The target was a DUF2922 domain-containing protein from Candidatus Epulonipiscium sp., or possibly a single domain of it. Its site combined a helical face, neighbouring strands and adjoining loops, and the binder was an antibody Fv with a heavy chain (HC) and a light chain (LC).

Target sequence: MDTNKVLEMIFVADDGGKITISVPSPKEGLTDQEVDAVMDGIIEANIFSNNHGSLVEKSGARKVTKTIEEITLQ

Starting antibody: VH: QVQLVQSGAEVKKPGSSVKVSCKASGGTESHYSGSWVRQAPGQGLEWMGGIIPTSGTTNYAQKFQGRVTITADESTSTAYMELSSLRSEDTAVYYCARALLLIDLILFWGQGTLVTVSS VL: DIQMTQSPSSLSASVGDRVTITCRASQSIDQRLNWYQQKPGKAPKLLIYAASQLLSGVPSRFSGSGSGTDFTLTISSLQPEDFATYYCQQTYDDVWTFGQGTKVEIK

Folding the sequences together gives this model.
């Protein structure tokens, strides 16, 4: 029984493309407000500029949980 | 662009304390945590501790627990690191640094402050 | 505190060589592993976050891999500007730790 958690933060870049920045093993108890604020910081820091230009707008965010439960075979 | 400017070099005697300041300009303070990292001559990076300036929450590496105090003054955008009971092996360059909260990436570094501890 | 052990401590290589640096954590840190480059007299520079994600502006010859306890930084074709010291760093818990560093020198 393995559980993997990722926070996905989705942005719009200068050219209109969408860019996802993922945080593995995010802290428990993160609030929507905390994620929203961090996304503002990511835009301000401007460290993810690439072929699409800078990140300019927040598009969305989600927590993704994957659980693997092994089936025992005889 | 966040810029970090540290106080000047210091020469200290064993047994004394040093307090290094780090003033930030640019950027939004609430987006970052502060860290202090030192590097002895010819040696590697050593994380000393960090602070979340808005809450004042601190965390210290076990090696420095009891000797280091990290504080922040949000109104002046200035962080401080004080190291007490200095020894010759504390001679190092001390960096302040800022990391984006949540993803914990150290993006901005001060210029470094040389602290020399000599008997 | 989580211990981070790099290997090797130093290496000599020629321009064009493939260089591999490893980092081992004393416990699982999932993918919360960063790589930094430091040149003499300079502050460190972030290269890779989340074990494998290149920061904007970092040349594609750099790559990172790993999860859990074992991590690798690879430079596919070493360039003159890559002679530096490289550090891994975990951010899994609230007390961060660096590896001891790997110095990459010209042969």
């Amino acid at each position: 029984m393995d559980t993997n958690k990722v926070l996905e933060m989705i942005f719009v870049a200068d050219d209109g493309g969408k860019i996802t920045i993922s945080v593995p093993s995010p802290k428990e108890g993160l609030t929507d407000q905390e994620v929203d604020a961090v996304m503002d910081g990511i835009i301000e820091a401007n460290i993810f500029s690439n072929n699409h230009g800078s990140l300019v707008e927040k598009s969305g965010a989600r927590k993704v949980t994957k659980t693997i439960e092994e089936i025992t075979l005889q | 662009q966040v810029q970090l400017v540290q106080s000047g070099a210091e020469v200290k005697k064993p047994g004394s304390s040093v307090k290094v300041s780090c003033k930030a300009s640019g950027g939004t303070e609430s987006h970052y945590s502060g860290s202090w990292v030192r590097q002895a001559p010819g040696q590697g990076l050593e994380w000393m501790g960090g602070i979340i300036p808005t809450s004042g929450t601190t965390n210290y590496a076990q090696k420095f627990q009891g000797r280091v105090t990290i504080t922040a003054d949000e109104s002046t955008s200035t962080a401080y690191m004080e190291l007490s009971s200095l020894r010759s092996e504390d001679t190092a360059v001390y960096y302040c640094a800022r990391a984006l909260l949540l993803i914990d990436l150290i993006l901005f570094w001060g210029q470094g402050t040389l602290v020399t501890v000599s008997s | 505190d989580i211990q981070m052990t790099q290997s090797p401590s130093s290496l000599s290589a020629s321009v064009g060589d493939r260089v591999t640096i490893t980092c081992r954590a004393s416990q699982s840190i999932d993918q919360r592993l960063n790589w930094y480059q430091q040149k003499p007299g300079k502050a460190p520079k972030l290269l890779i976050y989340a074990a494998s994600q290149l920061l904007s502006g970092v040349p594609s010859r750099f790559s990172g891999s790993g999860s859990g306890t074992d991590f690798t930084l690879t430079i596919s074709s070493l360039q003159p500007e890559d002679f530096a010291t490289y550090y891994c760093q975990q951010t899994y818990d609230d007390v961060w730790t660096f590896g001891q560093g790997t110095k990459v020198e010209i042969k």

Numbering is sequential along each chain, and residues without an HC or LC label belong to the target. At the start, CDR-H1 met the helix at D40, G41 and E44, while CDR-H3 lay against nonpolar residues including L30, V38 and I42. The LC covered P24, S25 and the loop from I47 to S49. All structures and outcomes here were predicted by computation, and real binding may differ. Each round mutated the template, meaning the best design up to that point.

Round 1 introduced HC L102I in CDR-H3, where the leucine had rested against L7, L30 and V38. The modelled interface improved, and the mutant became the template. Isoleucine kept L30 and V38 but gave up L7. Its branch near the backbone may have fitted this nonpolar patch better, although the contacts alone did not explain the gain.

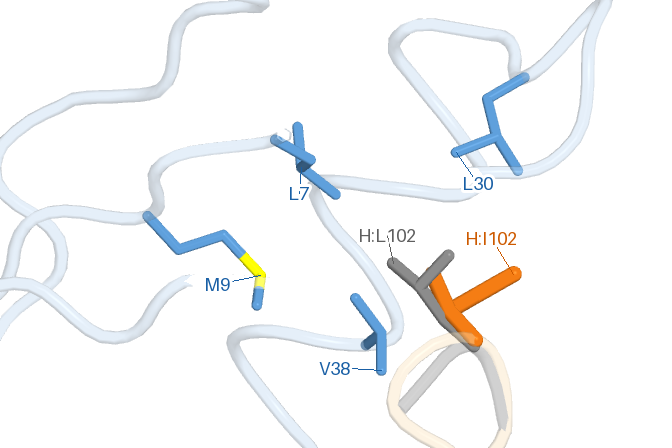
HC L102I, with the old side chain in gray, the new one in orange and target residues L7, M9, L30 and V38 in blue. These views use one predicted model apiece and draw its polar contacts as dashes; the description keeps to bonds found in a majority of the models.

In round 2, HC Y32F removed the hydroxyl from a CDR-H1 tyrosine that had hydrogen-bonded to E44. The design ranked worse. Phenylalanine only grazed E44, and the LC contacts around P24 and S25 were rearranged. A bare ring probably made a poor partner for the carboxylate, and a new salt bridge from HC D104 to K27 did not compensate.

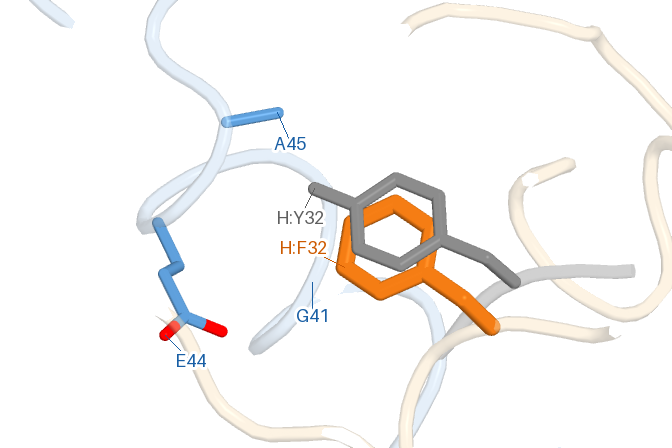
HC Y32F beside target G41, E44 and A45.

Round 3 combined HC G27I, HC L101E and LC Q31V. The HC residues had only brushed E44 and V38, respectively, while the glutamine had leaned on P24. The ranking stayed about level, and the template was kept. Each replacement made much the same contact as its predecessor. HC Y32 exchanged its hydrogen bond to E44 for one to the G41 backbone.

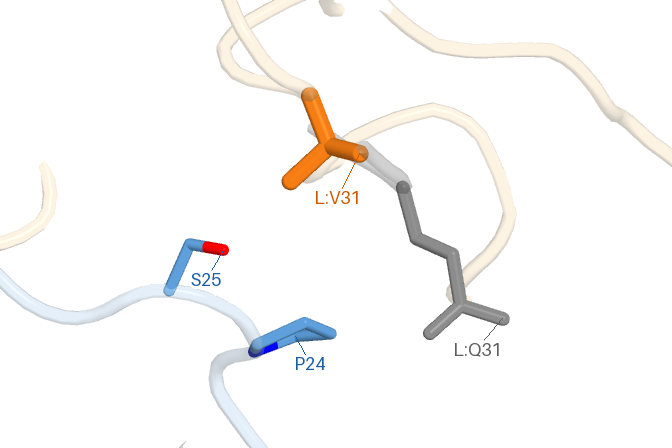
LC Q31V near target P24 and S25.

Round 4 tested HC L107Y, at a CDR-H3 leucine lying against I47. The modelled interaction was essentially unchanged, and the mutation was not retained. Tyrosine still covered I47, while HC L100 gained contact with A45 and I47. Either an aliphatic or an aromatic surface apparently served here.

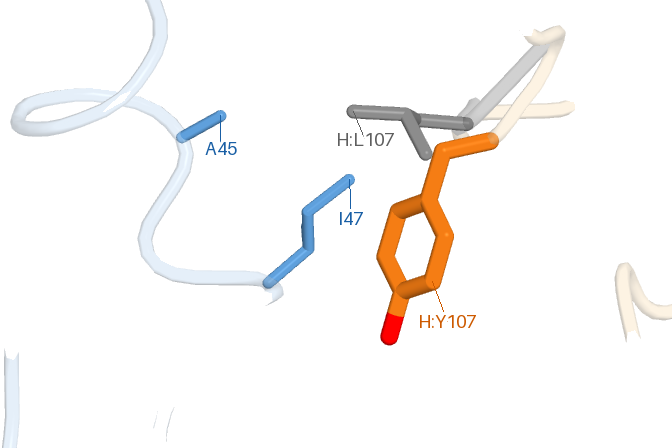
HC L107Y with target A45 and I47.

Round 5 brought together HC I103V, LC D30T and LC Y49P. The isoleucine had contacted V23, the aspartate had hydrogen-bonded to S25, and the framework tyrosine had skimmed I21 and S22. The result ranked alongside the template, which stayed in place. Valine kept V23, threonine kept the bond to S25, and proline met F48. Preserving nonpolar and hydrogen-bonding character where each was used may explain the tolerance.

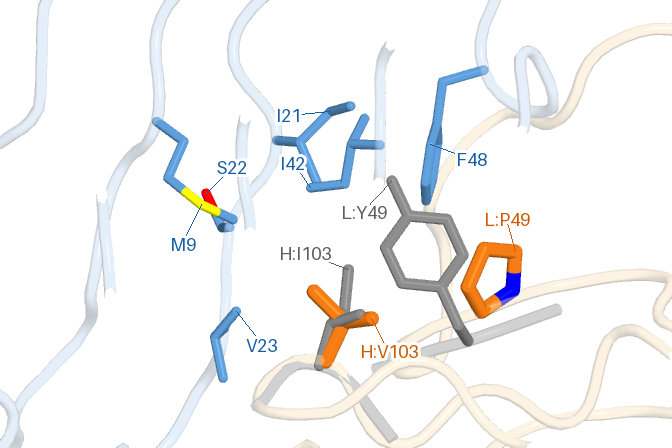
HC I103V and LC Y49P among target I21, S22, V23, I42 and F48.

In round 6, LC Q31Y replaced the CDR-L1 glutamine that sat against P24. The modelled interface deteriorated. Tyrosine also lay on P24, but neighbouring LC D30 lost its hold on S25, and HC I103 moved from V23 to V38. The rigid ring may have disturbed how the surrounding loops were seated.

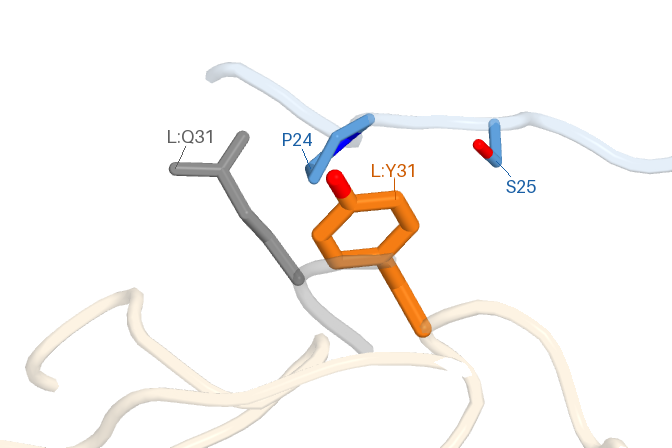
LC Q31Y next to target P24 and S25.

Round 7 applied HC Y32T, LC Y49R and LC Y92E. The first tyrosine had bonded to E44, the second had lightly touched I21 and S22, and the third, in CDR-L3, had lacked a steady partner. The modelled interaction got weaker. Arginine bonded to the S22 backbone, but neither threonine nor glutamate engaged the target. HC T28 also lost a hydrogen bond to E44, and HC H31 left D40 and G41. Loosening of CDR-H1 was a plausible cause, though no mutation was isolated.

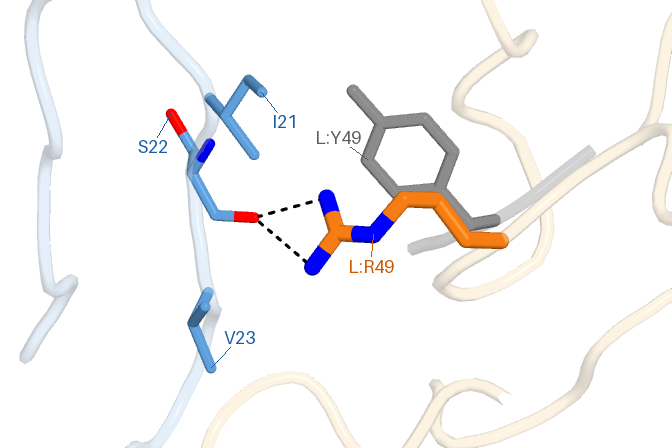
LC Y49R alongside target I21, S22 and V23.

Round 8 comprised HC Y32G, LC D30K and LC S56Y. The original residues had, in turn, bonded to E44, bonded to S25 and nestled against F48 and S49. This design ranked far worse. The antibody shifted on the target, with glycine and lysine making no lasting contact. The new tyrosine reached I19, F48, N50 and L55 and bonded to the G53 backbone. That broad local contact apparently could not offset the polar anchors lost elsewhere, although the separate effects remained unknown.

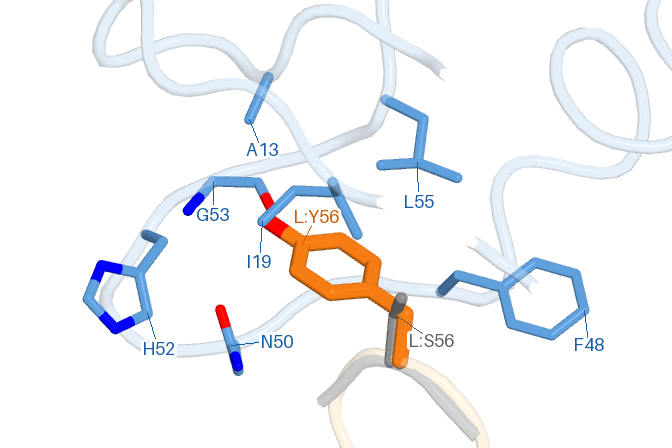
LC S56Y near target I19, F48, N50, G53 and L55, with the old binder laid onto the new pose.

Round 9 joined HC Y32E and LC Y49H with the reversion HC I102L. In the template, HC Y32 bonded to E44, LC Y49 grazed I21 and S22, and HC I102 covered L30 and V38. The modelled interface deteriorated sharply. Leucine added V35 and histidine remained marginal, but glutamate found no stable partner and HC T28 lost its hydrogen bonds to E44. Repulsion between the glutamates probably contributed, perhaps compounded by undoing round 1.

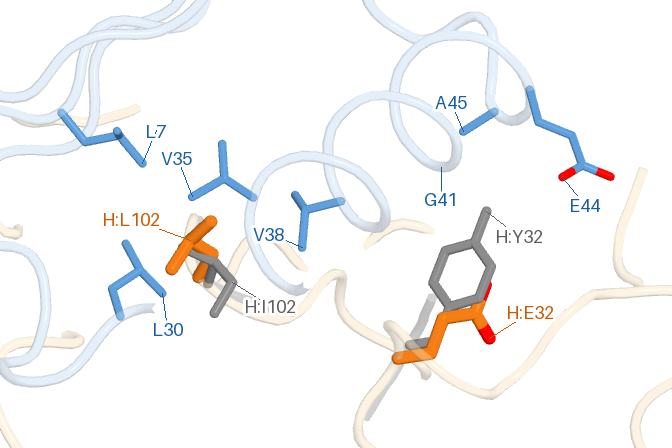
HC I102L and HC Y32E facing target L30, V35, V38 and E44.

Round 10 made HC L100M, HC L101M and LC L55E. The first leucine had covered G41 and I42, the second had brushed V38, and the third, in CDR-L2, had rested on I47. Little changed in the ranking, so the template stood. HC M100 kept the helix contacts and added V38, HC M101 stayed peripheral, and LC E55 scarcely reached I47. HC Y32 lost its bond to E44. Extra nonpolar packing by CDR-H3 may have balanced the losses.

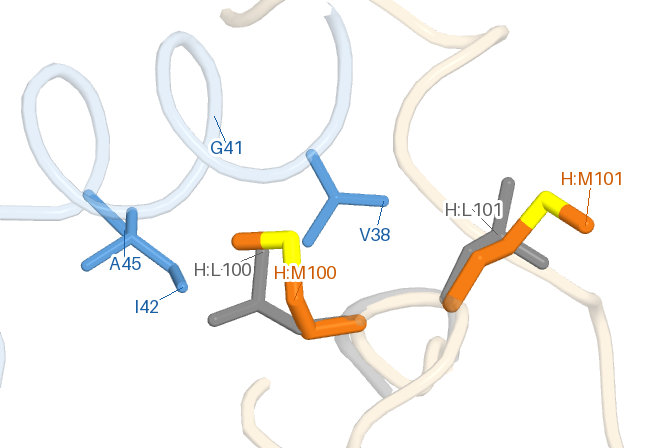
HC L100M and HC L101M by target V38, G41, I42 and A45.

Round 11 introduced LC Q31S, LC A50T and LC L55I, where the glutamine and alanine had both contacted P24 and the leucine had contacted I47. The modelled interaction got stronger, and all three mutations entered the template. Serine eased away from P24, threonine stayed on it, and isoleucine retained I47. Across the interface, HC H31 gained a hydrogen bond to the A37 backbone and HC I102 reached V35. The Fv may have settled more comfortably as a whole, but no single mutation could be credited.

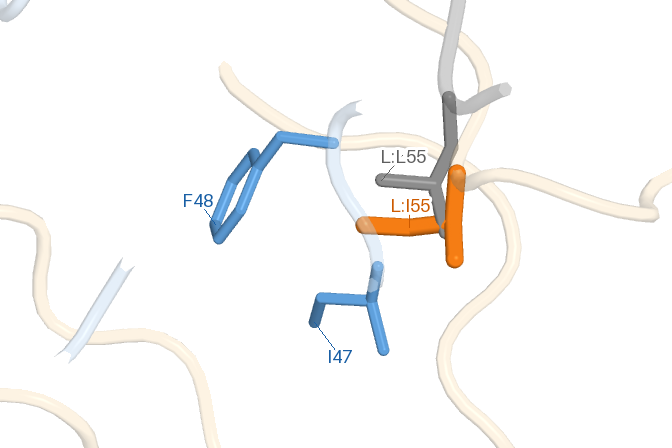
LC L55I beside target I47 and F48.

In round 12, HC L100Q put an amide in place of a leucine that now touched G41, I42 and F48. The mutant ranked worse. Glutamine kept I42 and bonded to the V38 backbone, but no longer covered G41 or F48. The hydrogen bond probably did not repay the lost packing and the cost of stripping water from a polar group.

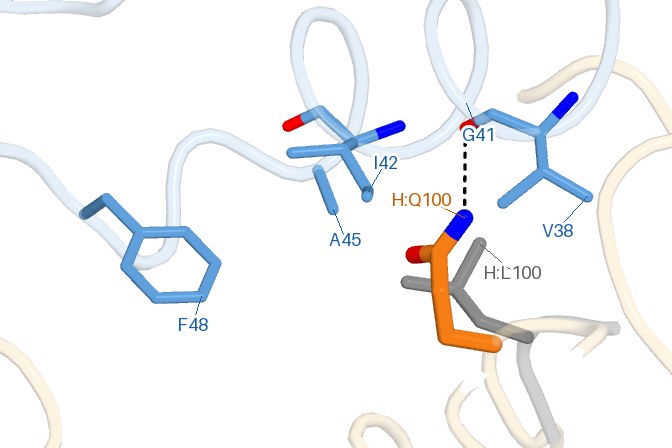
HC L100Q amid target V38, G41, I42 and F48.

Round 13 tried LC S31T, at a serine in faint contact with P24. The modelled interface was about as good as before, and serine was kept. Threonine touched P24 just as lightly, suggesting that its added methyl group had little to engage.

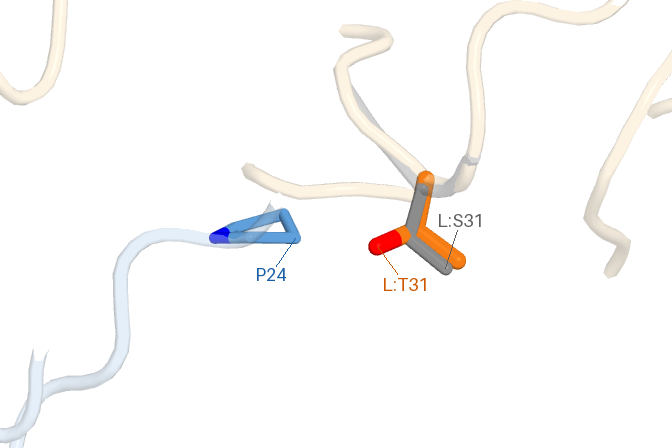
LC S31T and target P24.

Round 14 examined LC D30S, shortening the CDR-L1 residue that hydrogen-bonded to S25. The ranking hardly moved, leaving the template as it was. Serine preserved the bond, as threonine had in round 5, so a negative charge seemed unnecessary for pairing with S25.

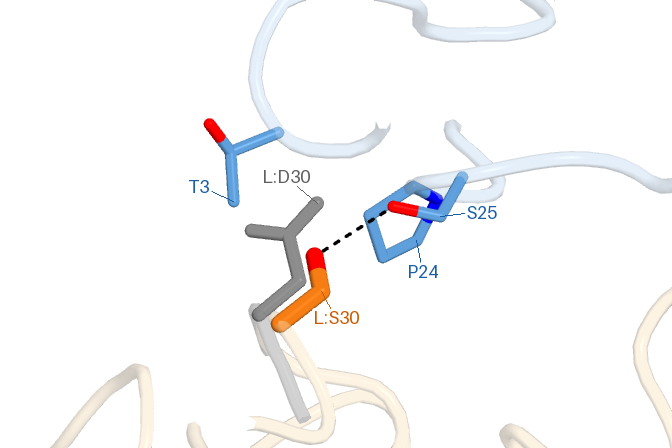
LC D30S near target T3, P24 and S25.

In round 15, HC L101P replaced the CDR-H3 leucine that had only skimmed V38. The design ranked better and became the template. Proline sat against V38, and HC L100 now reached that residue too. HC Y32 added packing on E44 and LC S56 regained F48, although HC H31 left A37. Since glutamate and methionine had remained peripheral here in earlier combinations, proline's restricted backbone may have shaped the loop to fit the helix.

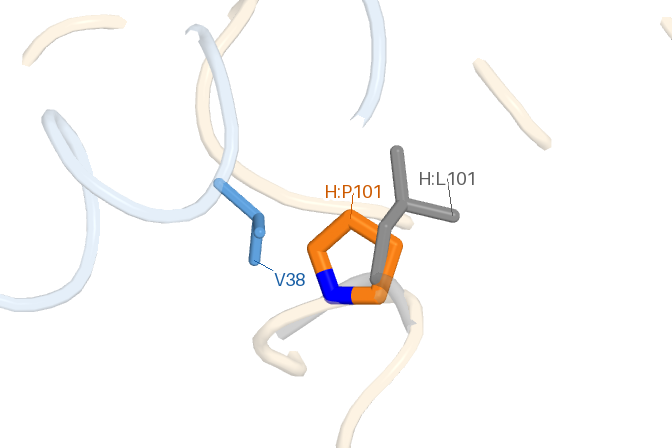
HC L101P and target V38.

Round 16 combined HC T28A, LC Y49D and LC D94S. The threonine had bonded to E44 through backbone and side chain, the tyrosine had lain on F48, and the CDR-L3 aspartate had formed a salt bridge with K27. A weaker modelled interaction resulted. LC D49 still met F48, but alanine kept only the backbone bond and serine lost K27. Either polar loss could have mattered, and this round did not separate the three mutations.

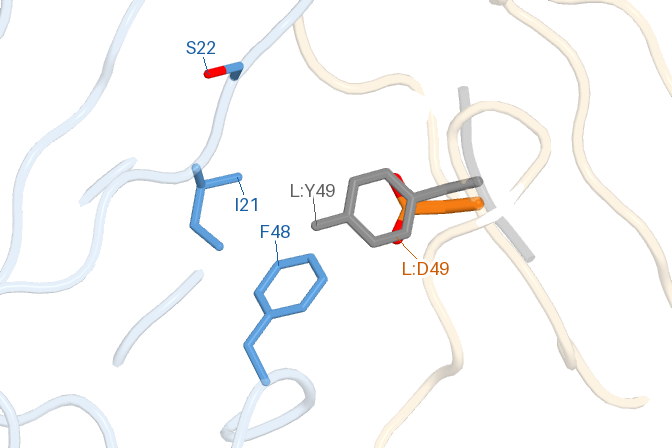
LC Y49D with target I21, S22 and F48.

Round 17 introduced LC S31R, at a serine that rested on P24 in this template. The two designs ranked about equally, and serine stayed. Arginine maintained the P24 contact, while LC R32 lost its packing on S25 and LC S56 its bond to the S49 backbone. Size alone therefore seemed not to explain the tyrosine result in round 6; a flexible chain may have been easier to accommodate, though the templates differed.

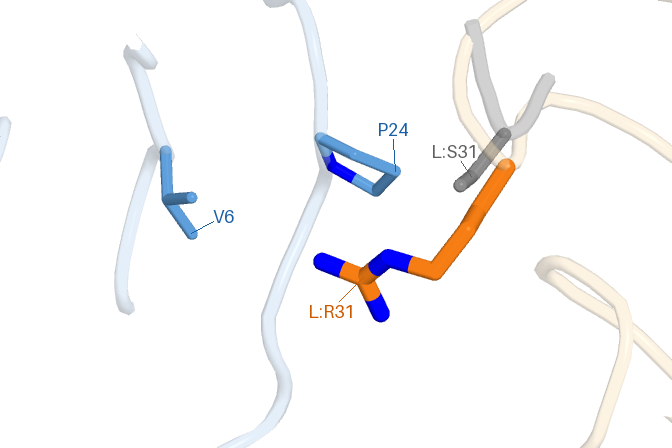
LC S31R next to target V6 and P24.

Round 18 revisited LC D30S on the newer template, where aspartate both touched and hydrogen-bonded to S25. The modelled interaction held roughly steady, and the mutation was not adopted. Serine again kept the bond, with less packing around S25, consistent with a small polar group being sufficient.

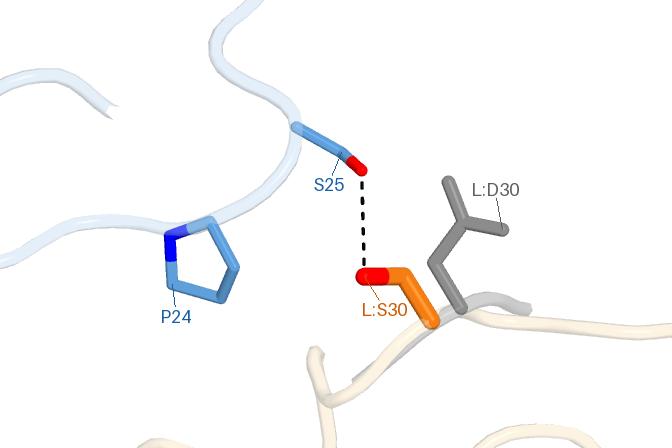
LC D30S beside target P24 and S25.

The best design overall was the template from round 15, carrying HC L101P and HC L102I together with LC Q31S, LC A50T and LC L55I. It ranked far better than the starting antibody, and its interface was predicted with confidence.

Final antibody: VH: QVQLVQSGAEVKKPGSSVKVSCKASGGTESHYSGSWVRQAPGQGLEWMGGIIPTSGTTNYAQKFQGRVTITADESTSTAYMELSSLRSEDTAVYYCARALPIIDLILFWGQGTLVTVSS VL: DIQMTQSPSSLSASVGDRVTITCRASQSIDSRLNWYQQKPGKAPKLLIYTASQLISGVPSRFSGSGSGTDFTLTISSLQPEDFATYYCQQTYDDVWTFGQGTKVEIK

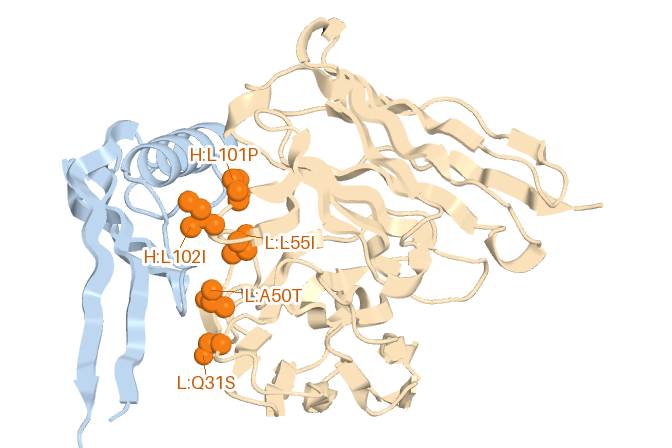
The whole final complex, with the target in pale blue, the binder in pale orange and side chains that differ from the start as orange spheres.

Taken together, the predictions favored a nonpolar CDR-H3 against the helix and the surface beside it: leucine at HC 100 over V38, G41 and I42, proline at HC 101 on V38, and isoleucine at HC 102 among L30, E34, V35 and V38. Isoleucine or valine at HC 103 served V23, and leucine or tyrosine at HC 107 served I47. On the LC, serine 31 and threonine 50 at P24 and isoleucine 55 at I47 were favored as a set.

Around this core, the predictions favored well-placed polar groups: HC T28 and HC Y32 for E44, a small hydrogen-bonding residue at LC 30 for S25 and, on the less certain evidence of combined mutations, LC S56 for the loop backbone and LC D94 for K27. Every design that replaced HC Y32 ranked worse, even though its bond to E44 could lapse without penalty while the tyrosine remained. The changes to avoid were thus removing that tyrosine, placing an acid opposite E44, putting a polar amide at HC 100 and crowding LC 31 with an aromatic ring.